# An antibody Fv against a bacterial HTH-like domain

The surface this antibody covers is mostly helical, with a patch of hydrophobic side chains among charged and polar ones, and it takes in loop residues from both ends of the target chain. The target is a bacterial HTH-like domain-containing protein. Nothing here is measured: the structures are computed, and each effect on binding is judged from a model's assessment of the predicted interface.

Target sequence: MTEKDLGKILKEMHDKAEEGFESTNILLFGIEFAQIILKQNYKSTNIVRASGLHPSYSIELRKGVKLSKFVRPI

Starting Fv: VH: QVQLVQSGAEVKKPGSSVKVSCKASGGTFRDYAIHWVRQAPGQGLEWMGIIFLNIGTAYYNQRFKGRVTITADESTSTAYMELSSLRSEDTAVYYCARTDRDDYDSQYMDVWGQGTLVTVSS VL: DIVMTQTPLSLSVTPGQPASISCRSSQSLLNYAGTNVLHWYLQKPGQSPQLLIYEASNRASGVPDRFSGSGSGTDFTLKISRVEAEDVGVYYCMQNDELPPTFGQGTKLEIK

Here is the predicted structure of the unmutated complex.
Amino acid sequence: MTEKDLGKILKEMHDKAEEGFESTNILLFGIEFAQIILKQNYKSTNIVRASGLHPSYSIELRKGVKLSKFVRPI
Amino acid sequence: QVQLVQSGAEVKKPGSSVKVSCKASGGTFRDYAIHWVRQAPGQGLEWMGIIFLNIGTAYYNQRFKGRVTITADESTSTAYMELSSLRSEDTAVYYCARTDRDDYDSQYMDVWGQGTLVTVSS
Amino acid sequence: DIVMTQTPLSLSVTPGQPASISCRSSQSLLNYAGTNVLHWYLQKPGQSPQLLIYEASNRASGVPDRFSGSGSGTDFTLKISRVEAEDVGVYYCMQNDELPPTFGQGTKLEIK
């Protein structure tokens, strides 16, 4: 999966979020796909750009990737 | 240990919809990604889409976008593929297949369902 | 979409003889982690596809060592050192480096 592919999945996950949970779903995305992002040395800014979401979401995505060391989604 | 068992064959008319089920047994269902792949008679394999069960997000082959919907029900360990606006060229065997979450980056399909024949005839 | 091209599309082999199937992709399948995201499947007559080789060269569980995969980038090969009657079917290569995953056309293997 490319950064472009991940951006499309991120957009879907953001758009399906319950109201008020958009940033939470960005964190969950980062946790779920952290292995790909880290292994491929992908950039959160490139993934968010490919999603068409606001660039500030790269902060939440990076947090999700870091959290993956400690947590998994249930 | 993991098995995927699909619903039975269906005969459909053009313009209708079909919903194929794929029940998983063994392993932990939410740790799967479930792919859907079809094969027209005498033809090759065509990937339709995927659902990432732990996050409930689907991604579709653009060739089917707007006609295919992939969902899952964790309580029954069952994934579903619904194809709408059926045409005769949609006559095919439809397979579900899984990727273990630990293999996300290469996403090879290591367990396949038995296939479901969908015949679309006028 | 990445186009996968298999050659030959059909081959007929005397039992005990080797077989070789080529798969070429329209772009490199070598990802940034150094993995070739190319897989091989066998579909025996009347059956679902089954995984043979993952990531170009790794045999799946239960696959005999007479099956081997090789190649990198755009050119990949599946070899069967000694074809047996149970090897009859259609062989597919598949890439999953980029969505959507795409399959080769298939190579039908028959026994002479």

Numbering is sequential along each chain and follows no antibody convention. Binder residues are marked VH or VL, and unmarked residues belong to the target. Each round is made on, and compared with, the parent sequence, meaning the best design so far.

At the start, CDR-H2 lies against the target's Ile9, Met13, Glu32 and Phe33, while CDR-H3 reaches Glu32, Phe33 and Lys39. CDR-H1 meets the target's C-terminus, CDR-L1 sits by Gln40, and CDR-L3 holds the N-terminus.

## The VH loops from rim to centre

Round 1 changes VH Asp31 to Leu, and predicted binding is essentially unchanged. The aspartate, in CDR-H1, only grazes Arg72, and the leucine finds no lasting partner. VH Arg101 shifts away from Arg72 toward Phe33 and the Glu32 backbone, with no net benefit. The substitution is not kept.

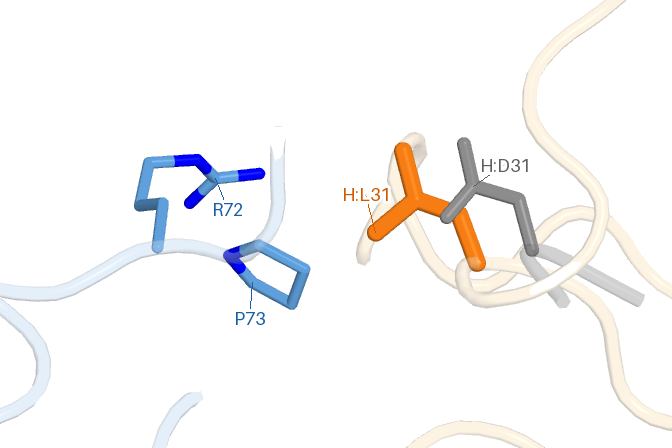
VH Asp31 to Leu near target Arg72 and Pro73, with the old side chain in gray, the new one in orange and target residues in blue. Each close-up shows one of several predicted models, with close polar atoms joined by dashes; the text follows the consensus of the predictions, so the two can differ.

Round 2 combines VH Thr57 to Arg with VH Thr99 to Gly, and the modelled interaction gets much weaker. In the parent, VH Thr57 of CDR-H2 rests against Glu12, while VH Thr99 of CDR-H3 has no stable contact with the target. The variant cannot be placed reliably. Arginine may crowd the target helix, or glycine may loosen CDR-H3, but the two effects cannot be separated.

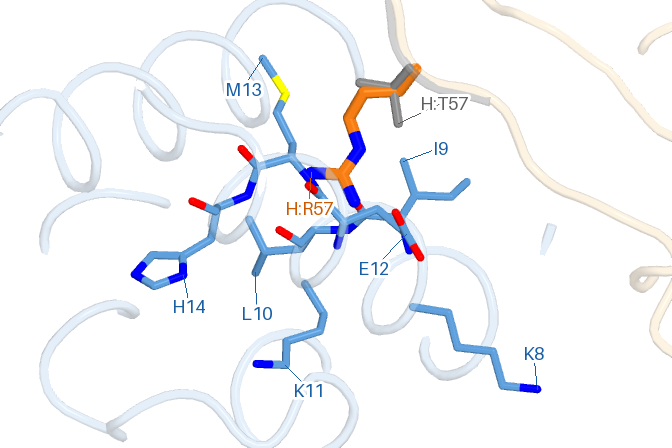
VH Thr57 to Arg, laid onto the parent's pose, beside target residues Lys8 through His14.

In round 3, VH Tyr104 to Arg leaves predicted binding about where it was. This CDR-H3 tyrosine hydrogen-bonds to Glu32 and lies against both Glu32 and Phe33, whereas arginine only brushes Glu32 and Ile36. A positive charge near the glutamate may make up for the lost ring contacts. The parent keeps its tyrosine.

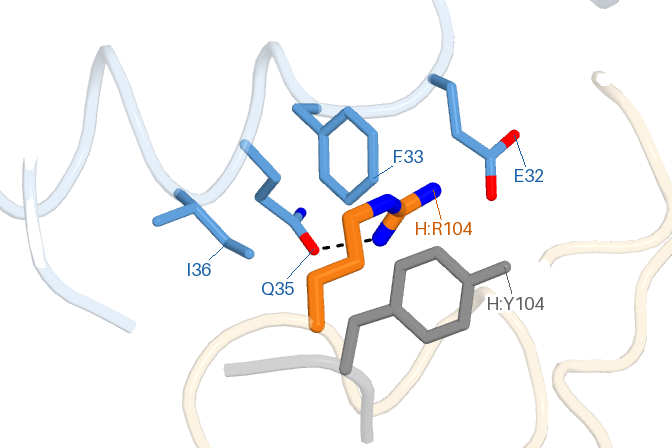
VH Tyr104 to Arg with target Glu32, Phe33, Gln35 and Ile36.

Round 4 takes VH Arg101 to Asp, and predicted binding is sharply reduced. The arginine, also in CDR-H3, forms a salt bridge with Glu32, although it lies close to the like-charged Arg72. With aspartate, no dependable binding geometry emerges. A likely cause is repulsion between the new carboxylate and that of Glu32.

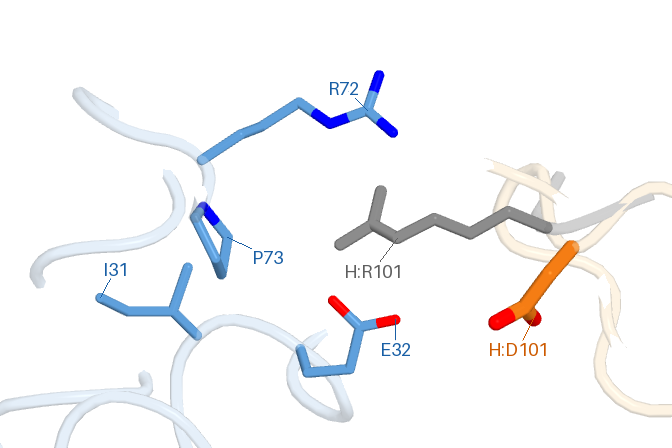
VH Arg101 to Asp, overlaid on the parent's pose, with target Ile31, Glu32, Arg72 and Pro73.

## The target's N-terminus and the hydrophobic patch beside Glu32

With VL Leu99 to Val in round 5, the modelled interaction becomes far weaker. The CDR-L3 leucine nestles against Met1 and Asp5, and its backbone hydrogen-bonds to Asp5. The valine variant has no trustworthy placement. Valine is shorter and branches next to the backbone, so the loss suggests that shape matters here as well as hydrophobicity.

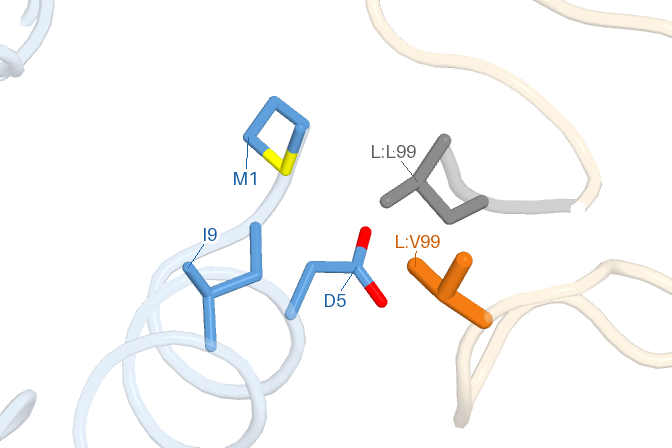
VL Leu99 to Val with target Met1, Asp5 and Ile9.

Round 6, VH Asn54 to Asp, greatly reduces predicted binding. The CDR-H2 asparagine hydrogen-bonds to Glu32 and touches Pro73. Aspartate has nearly the same shape, but replaces a hydrogen-bond donor with a negative charge. The resulting complex is too uncertain to read, though the outcome again suggests that Glu32 repels an acidic neighbour.

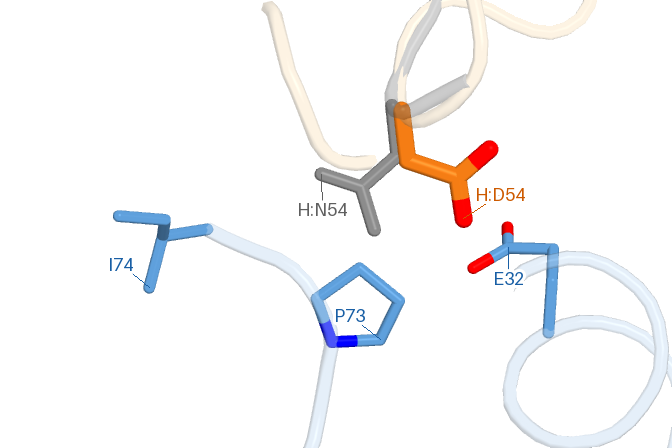
VH Asn54 to Asp, laid onto the parent's pose, with target Glu32, Pro73 and Ile74.

Round 7 pairs VH Phe52 to Leu with VH Tyr59 to Arg, and predicted binding falls steeply. Both parent rings belong to CDR-H2: the phenylalanine covers Met1, Ile9 and Phe33, and the tyrosine lies along Lys8 and Ile9. No convincing complex is obtained. Leucine may underfill the patch and arginine may be repelled by Lys8, but neither substitution is tested alone.

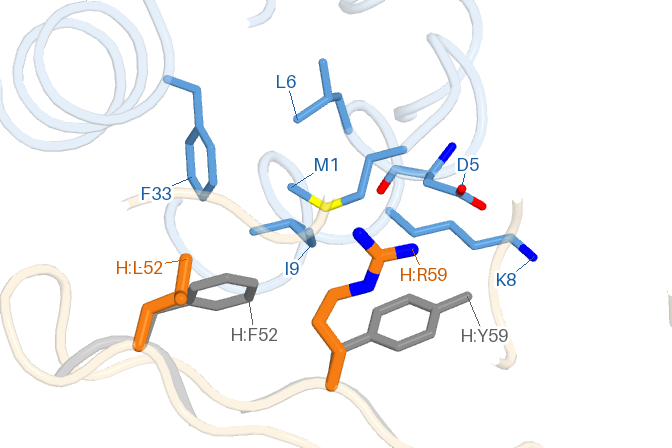
VH Phe52 to Leu and VH Tyr59 to Arg, overlaid on the parent's pose, with target Met1, Asp5, Lys8, Ile9 and Phe33.

Changing VH Ile55 to Lys in round 8 makes the modelled interaction much weaker. This CDR-H2 isoleucine fits against Met13, Glu32 and Phe33. Lysine could in principle pair with Glu32, yet the variant finds no well-defined position on the target. The cost of burying a charge beside Met13 and Phe33 probably outweighs any attraction.

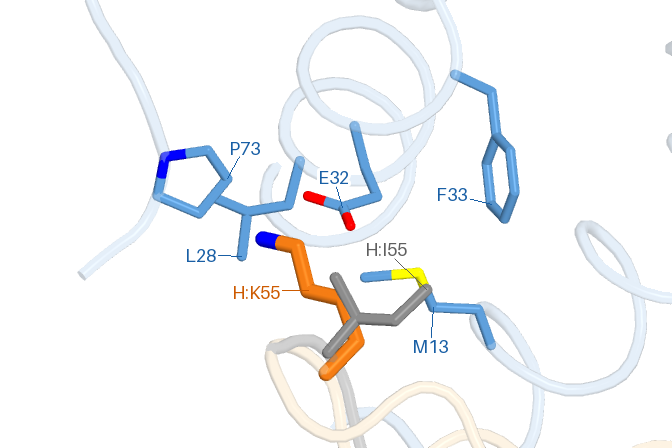
VH Ile55 to Lys, laid onto the parent's pose, with target Met13, Leu28, Glu32 and Phe33.

In round 9 the substitution is VH Tyr104 to Phe, and predicted binding is heavily reduced. Phenylalanine keeps the ring but lacks the hydroxyl that bonds to Glu32, and the variant's placement is unreliable. Since arginine is tolerated here, the position may need a group that can donate a hydrogen bond near Glu32 more than it needs a ring.

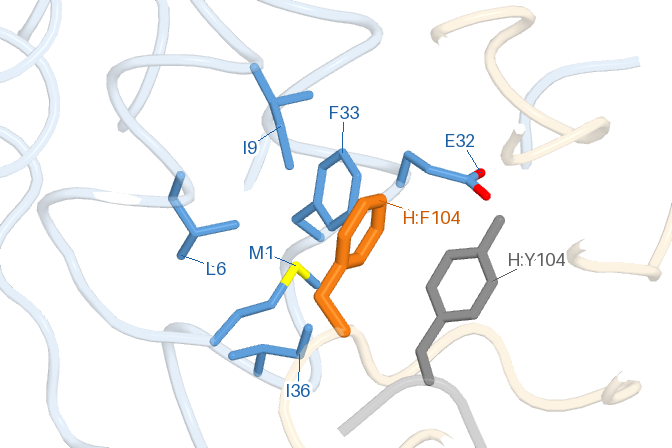
VH Tyr104 to Phe, overlaid on the parent's pose, with target Met1, Ile9, Glu32, Phe33 and Ile36.

Round 10 changes VL Leu99 to Met, and the modelled interaction weakens greatly. The leucine's contacts with Met1 and Asp5 give way to an arrangement too uncertain to interpret. Methionine is similar in volume but unbranched and more flexible. Together with the valine result, this points to a close steric fit for leucine.

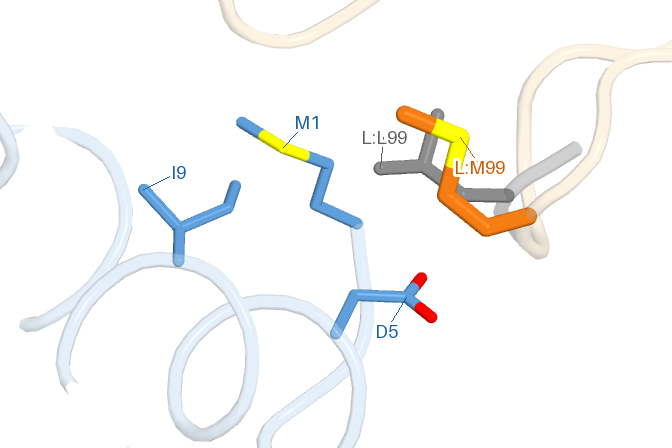
VL Leu99 to Met, laid onto the parent's pose, with target Met1, Asp5 and Ile9.

## Glu32 and the target's C-terminal tail

VH Arg101 to Gln, in round 11, has no clear effect on predicted binding. The salt bridge disappears and glutamine makes only glancing contact with Glu32. Elsewhere, VH Asp105 gains contact with Ile36 and VL Glu98 loses its packing against Thr2. The bridge thus appears dispensable, which supports repulsion as the trouble with aspartate in round 4. Arginine stays in the parent.

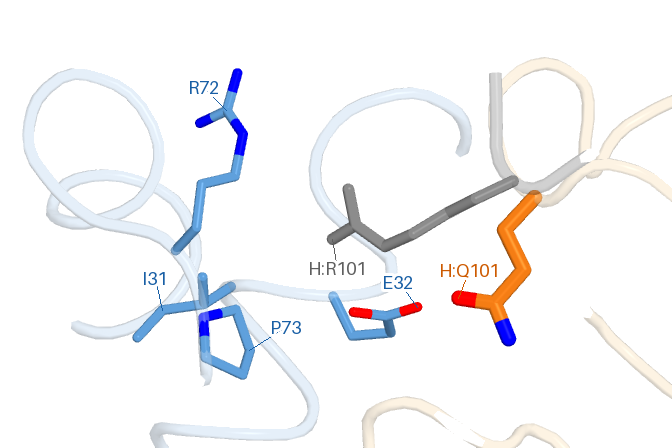
VH Arg101 to Gln with target Ile31, Glu32, Arg72 and Pro73.

Round 12 takes VH Arg30 to Tyr, and the modelled interaction holds about level. The CDR-H1 arginine leans on Ile74 and hydrogen-bonds to its backbone. Tyrosine keeps the packing without the bond, so that bond seems to contribute little. The starting design remains the parent sequence.

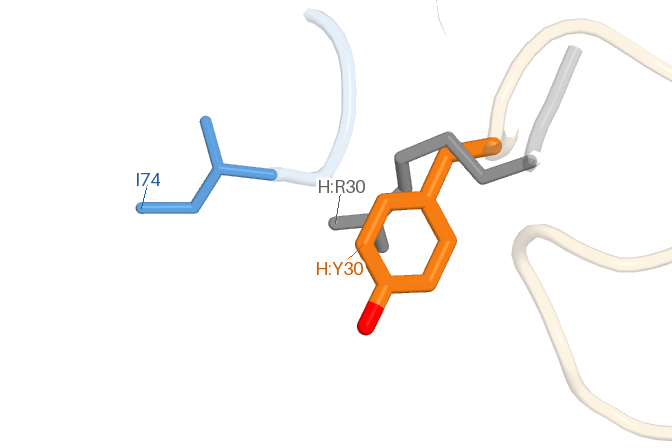
VH Arg30 to Tyr beside target Ile74.

In round 13, VH Asn54 to Arg improves predicted binding. Arginine preserves the packing against Glu32 and Pro73 and replaces the neutral hydrogen bond with a salt bridge to Glu32. VH Arg101 also moves away from Arg72, while VH Arg30 loses its bond to Ile74. The order at this position, arginine above asparagine above aspartate, is consistent with charge complementarity to Glu32. This variant becomes the parent sequence.

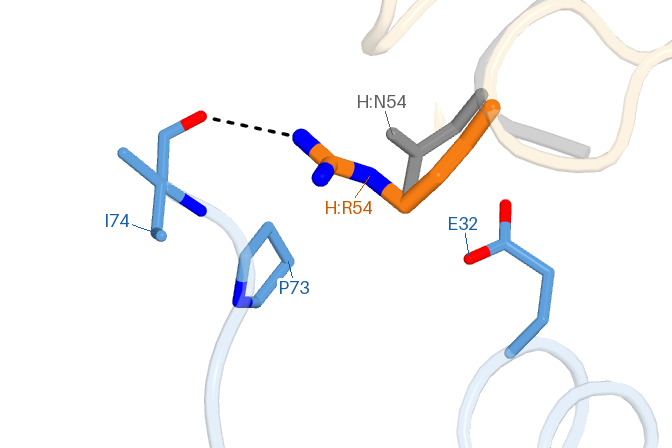
VH Asn54 to Arg with target Glu32, Pro73 and Ile74.

## CDR-L1 at Gln40

Round 14 changes VL Tyr32 to Asn, and the modelled interaction gets much stronger. The tyrosine rests against Tyr42 and bonds to Gln40 through its own backbone. Asparagine keeps that bond, adds one to the Gln40 backbone and settles against that residue. A small amide apparently suits this helix end better than a bulky ring does. The substitution is carried forward with VH Arg54.

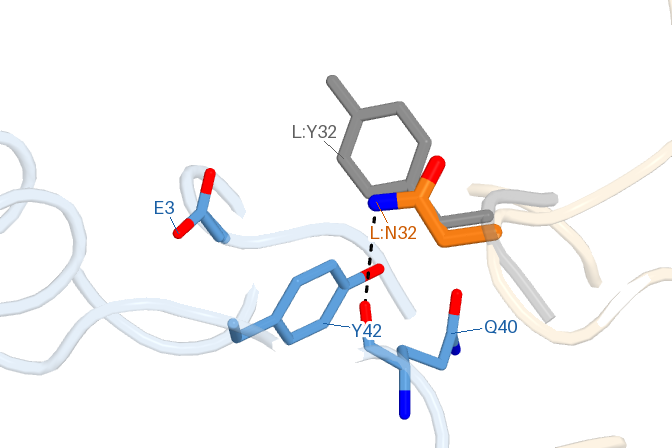
VL Tyr32 to Asn with target Glu3, Gln40 and Tyr42.

## CDR-H2 and CDR-H3

Round 15 combines VH Phe52 to Tyr with VH Ile55 to Met, and predicted binding is reduced. The tyrosine retains Ile9 and Phe33 but loses Met1. The methionine keeps the isoleucine's partners, adding Phe29 and a backbone hydrogen bond to Lys16. Among other shifts, Glu32 loses its salt bridge to VH Arg54 and its hydrogen bond to VH Tyr104. The pair may disturb its neighbours, though neither change can be blamed alone, and neither is kept.

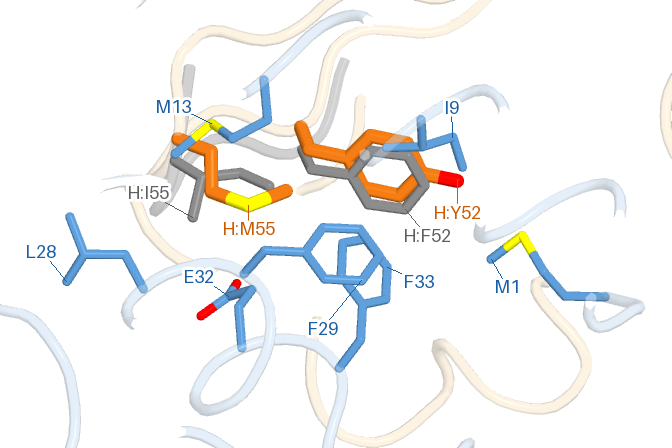
VH Phe52 to Tyr and VH Ile55 to Met with target Met1, Ile9, Met13, Phe29, Glu32 and Phe33.

After VH Asp103 to Ser in round 16, predicted binding is much the same. Neither side chain at this CDR-H3 position engages the target consistently, which probably explains why removing the charge matters so little. The parent sequence stands.

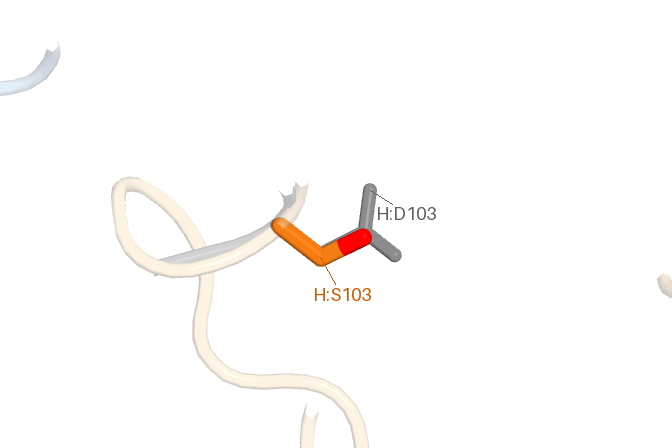
VH Asp103 to Ser, with no target residue close enough to be drawn.

## CDR-L3 at Met1 and Thr2

Round 17 pairs VL Glu98 to Lys with VL Leu99 to Phe, and the modelled interaction is far weaker. Lysine lies against Thr2, which the glutamate only skimmed, and phenylalanine reproduces the leucine's contacts with Met1 and Asp5. Elsewhere, VH Tyr59 gains a bond to Asp5, but VH Gln107 leaves Met1 and the VL Asn32 backbone loses its bond to Gln40. These changes do not readily explain so large a drop. The earlier sensitivity of VL Leu99 makes phenylalanine a suspect, without clearing lysine.

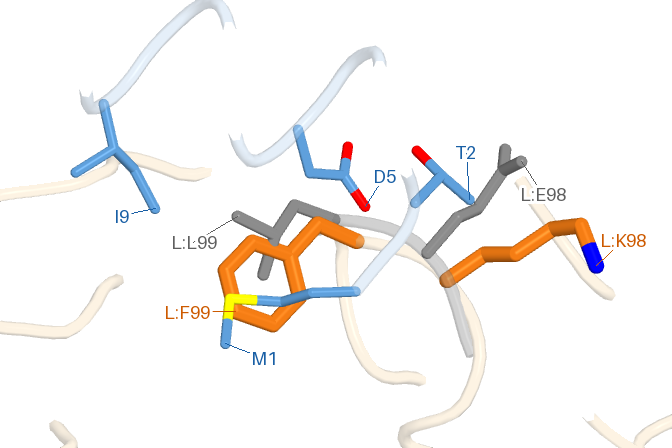
VL Glu98 to Lys and VL Leu99 to Phe with target Met1, Thr2, Asp5 and Ile9.

Round 18 joins VL Asn96 to Gly with VL Asp97 to Phe, and predicted binding is improved. Glycine, like the asparagine, scarcely reaches Met1. Phenylalanine keeps the aspartate's backbone-to-backbone hydrogen bond with Met1 and adds packing against Thr2. Farther away, VH Thr57 and VH Tyr59 trade some packing for hydrogen bonds to Lys16 and Lys8, respectively, and VH Tyr104 loses its bond to Glu32. The gain could come from the ring, from a more flexible loop or from both, and the pair is kept.

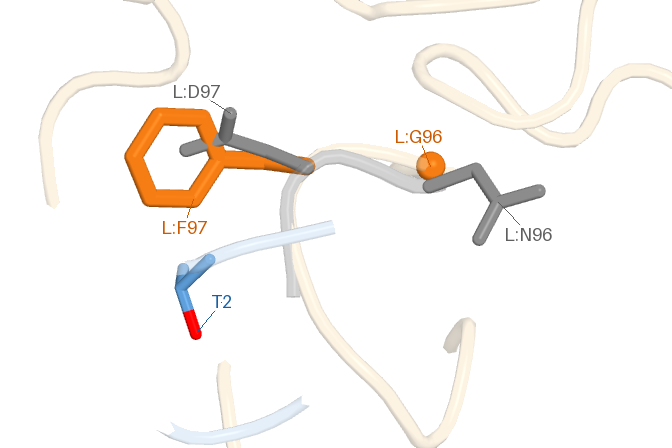
VL Asn96 to Gly and VL Asp97 to Phe beside target Thr2.

## The whole interface

The best design carries VH Asn54 to Arg, VL Tyr32 to Asn, VL Asn96 to Gly and VL Asp97 to Phe. Its predicted binding is greatly improved over the start, and its interface is modelled with confidence.

Final Fv: VH: QVQLVQSGAEVKKPGSSVKVSCKASGGTFRDYAIHWVRQAPGQGLEWMGIIFLRIGTAYYNQRFKGRVTITADESTSTAYMELSSLRSEDTAVYYCARTDRDDYDSQYMDVWGQGTLVTVSS VL: DIVMTQTPLSLSVTPGQPASISCRSSQSLLNNAGTNVLHWYLQKPGQSPQLLIYEASNRASGVPDRFSGSGSGTDFTLKISRVEAEDVGVYYCMQGFELPPTFGQGTKLEIK

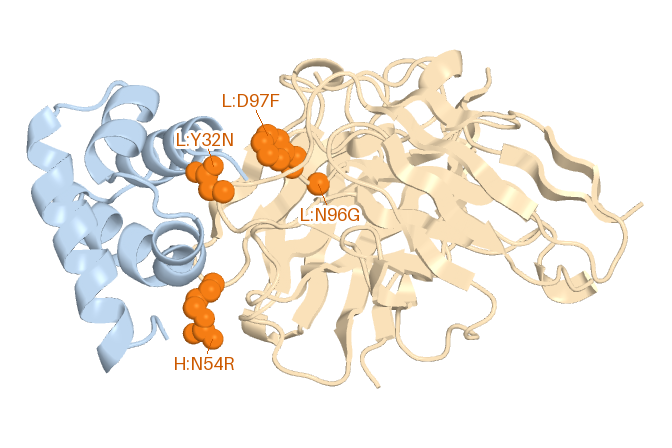
The final complex, with the target in pale blue, the binder in pale orange and side chains that differ from the start as orange spheres.

In this complex, VH Arg101 supplies the salt bridge to Glu32. VH Arg54 still lies against Glu32, but now hydrogen-bonds to the Pro73 backbone and sits near Arg72, so its value may not rest on one fixed ion pair. VH Asp105 pairs with Lys39, as it does at the start.

Against this target, the predictions favor hydrophobic cover for Met1, Ile9, Met13 and Phe33, provided by VH Phe52, VH Ile55 and VL Leu99. Around Glu32 they favor positive or neutral hydrogen-bond donors: arginine at VH 54, arginine or glutamine at VH 101, and tyrosine or arginine at VH 104. They also favor a small amide at VL 32 to meet Gln40, and glycine with phenylalanine at VL 96 and 97 beside the target's N-terminus. VH 30, 31 and 103 each tolerate the substitution tried. The changes they disfavor are an acid facing Glu32, a charge in the hydrophobic patch at VH 55, a ring without its hydroxyl at VH 104, and even conservative replacements for VL Leu99.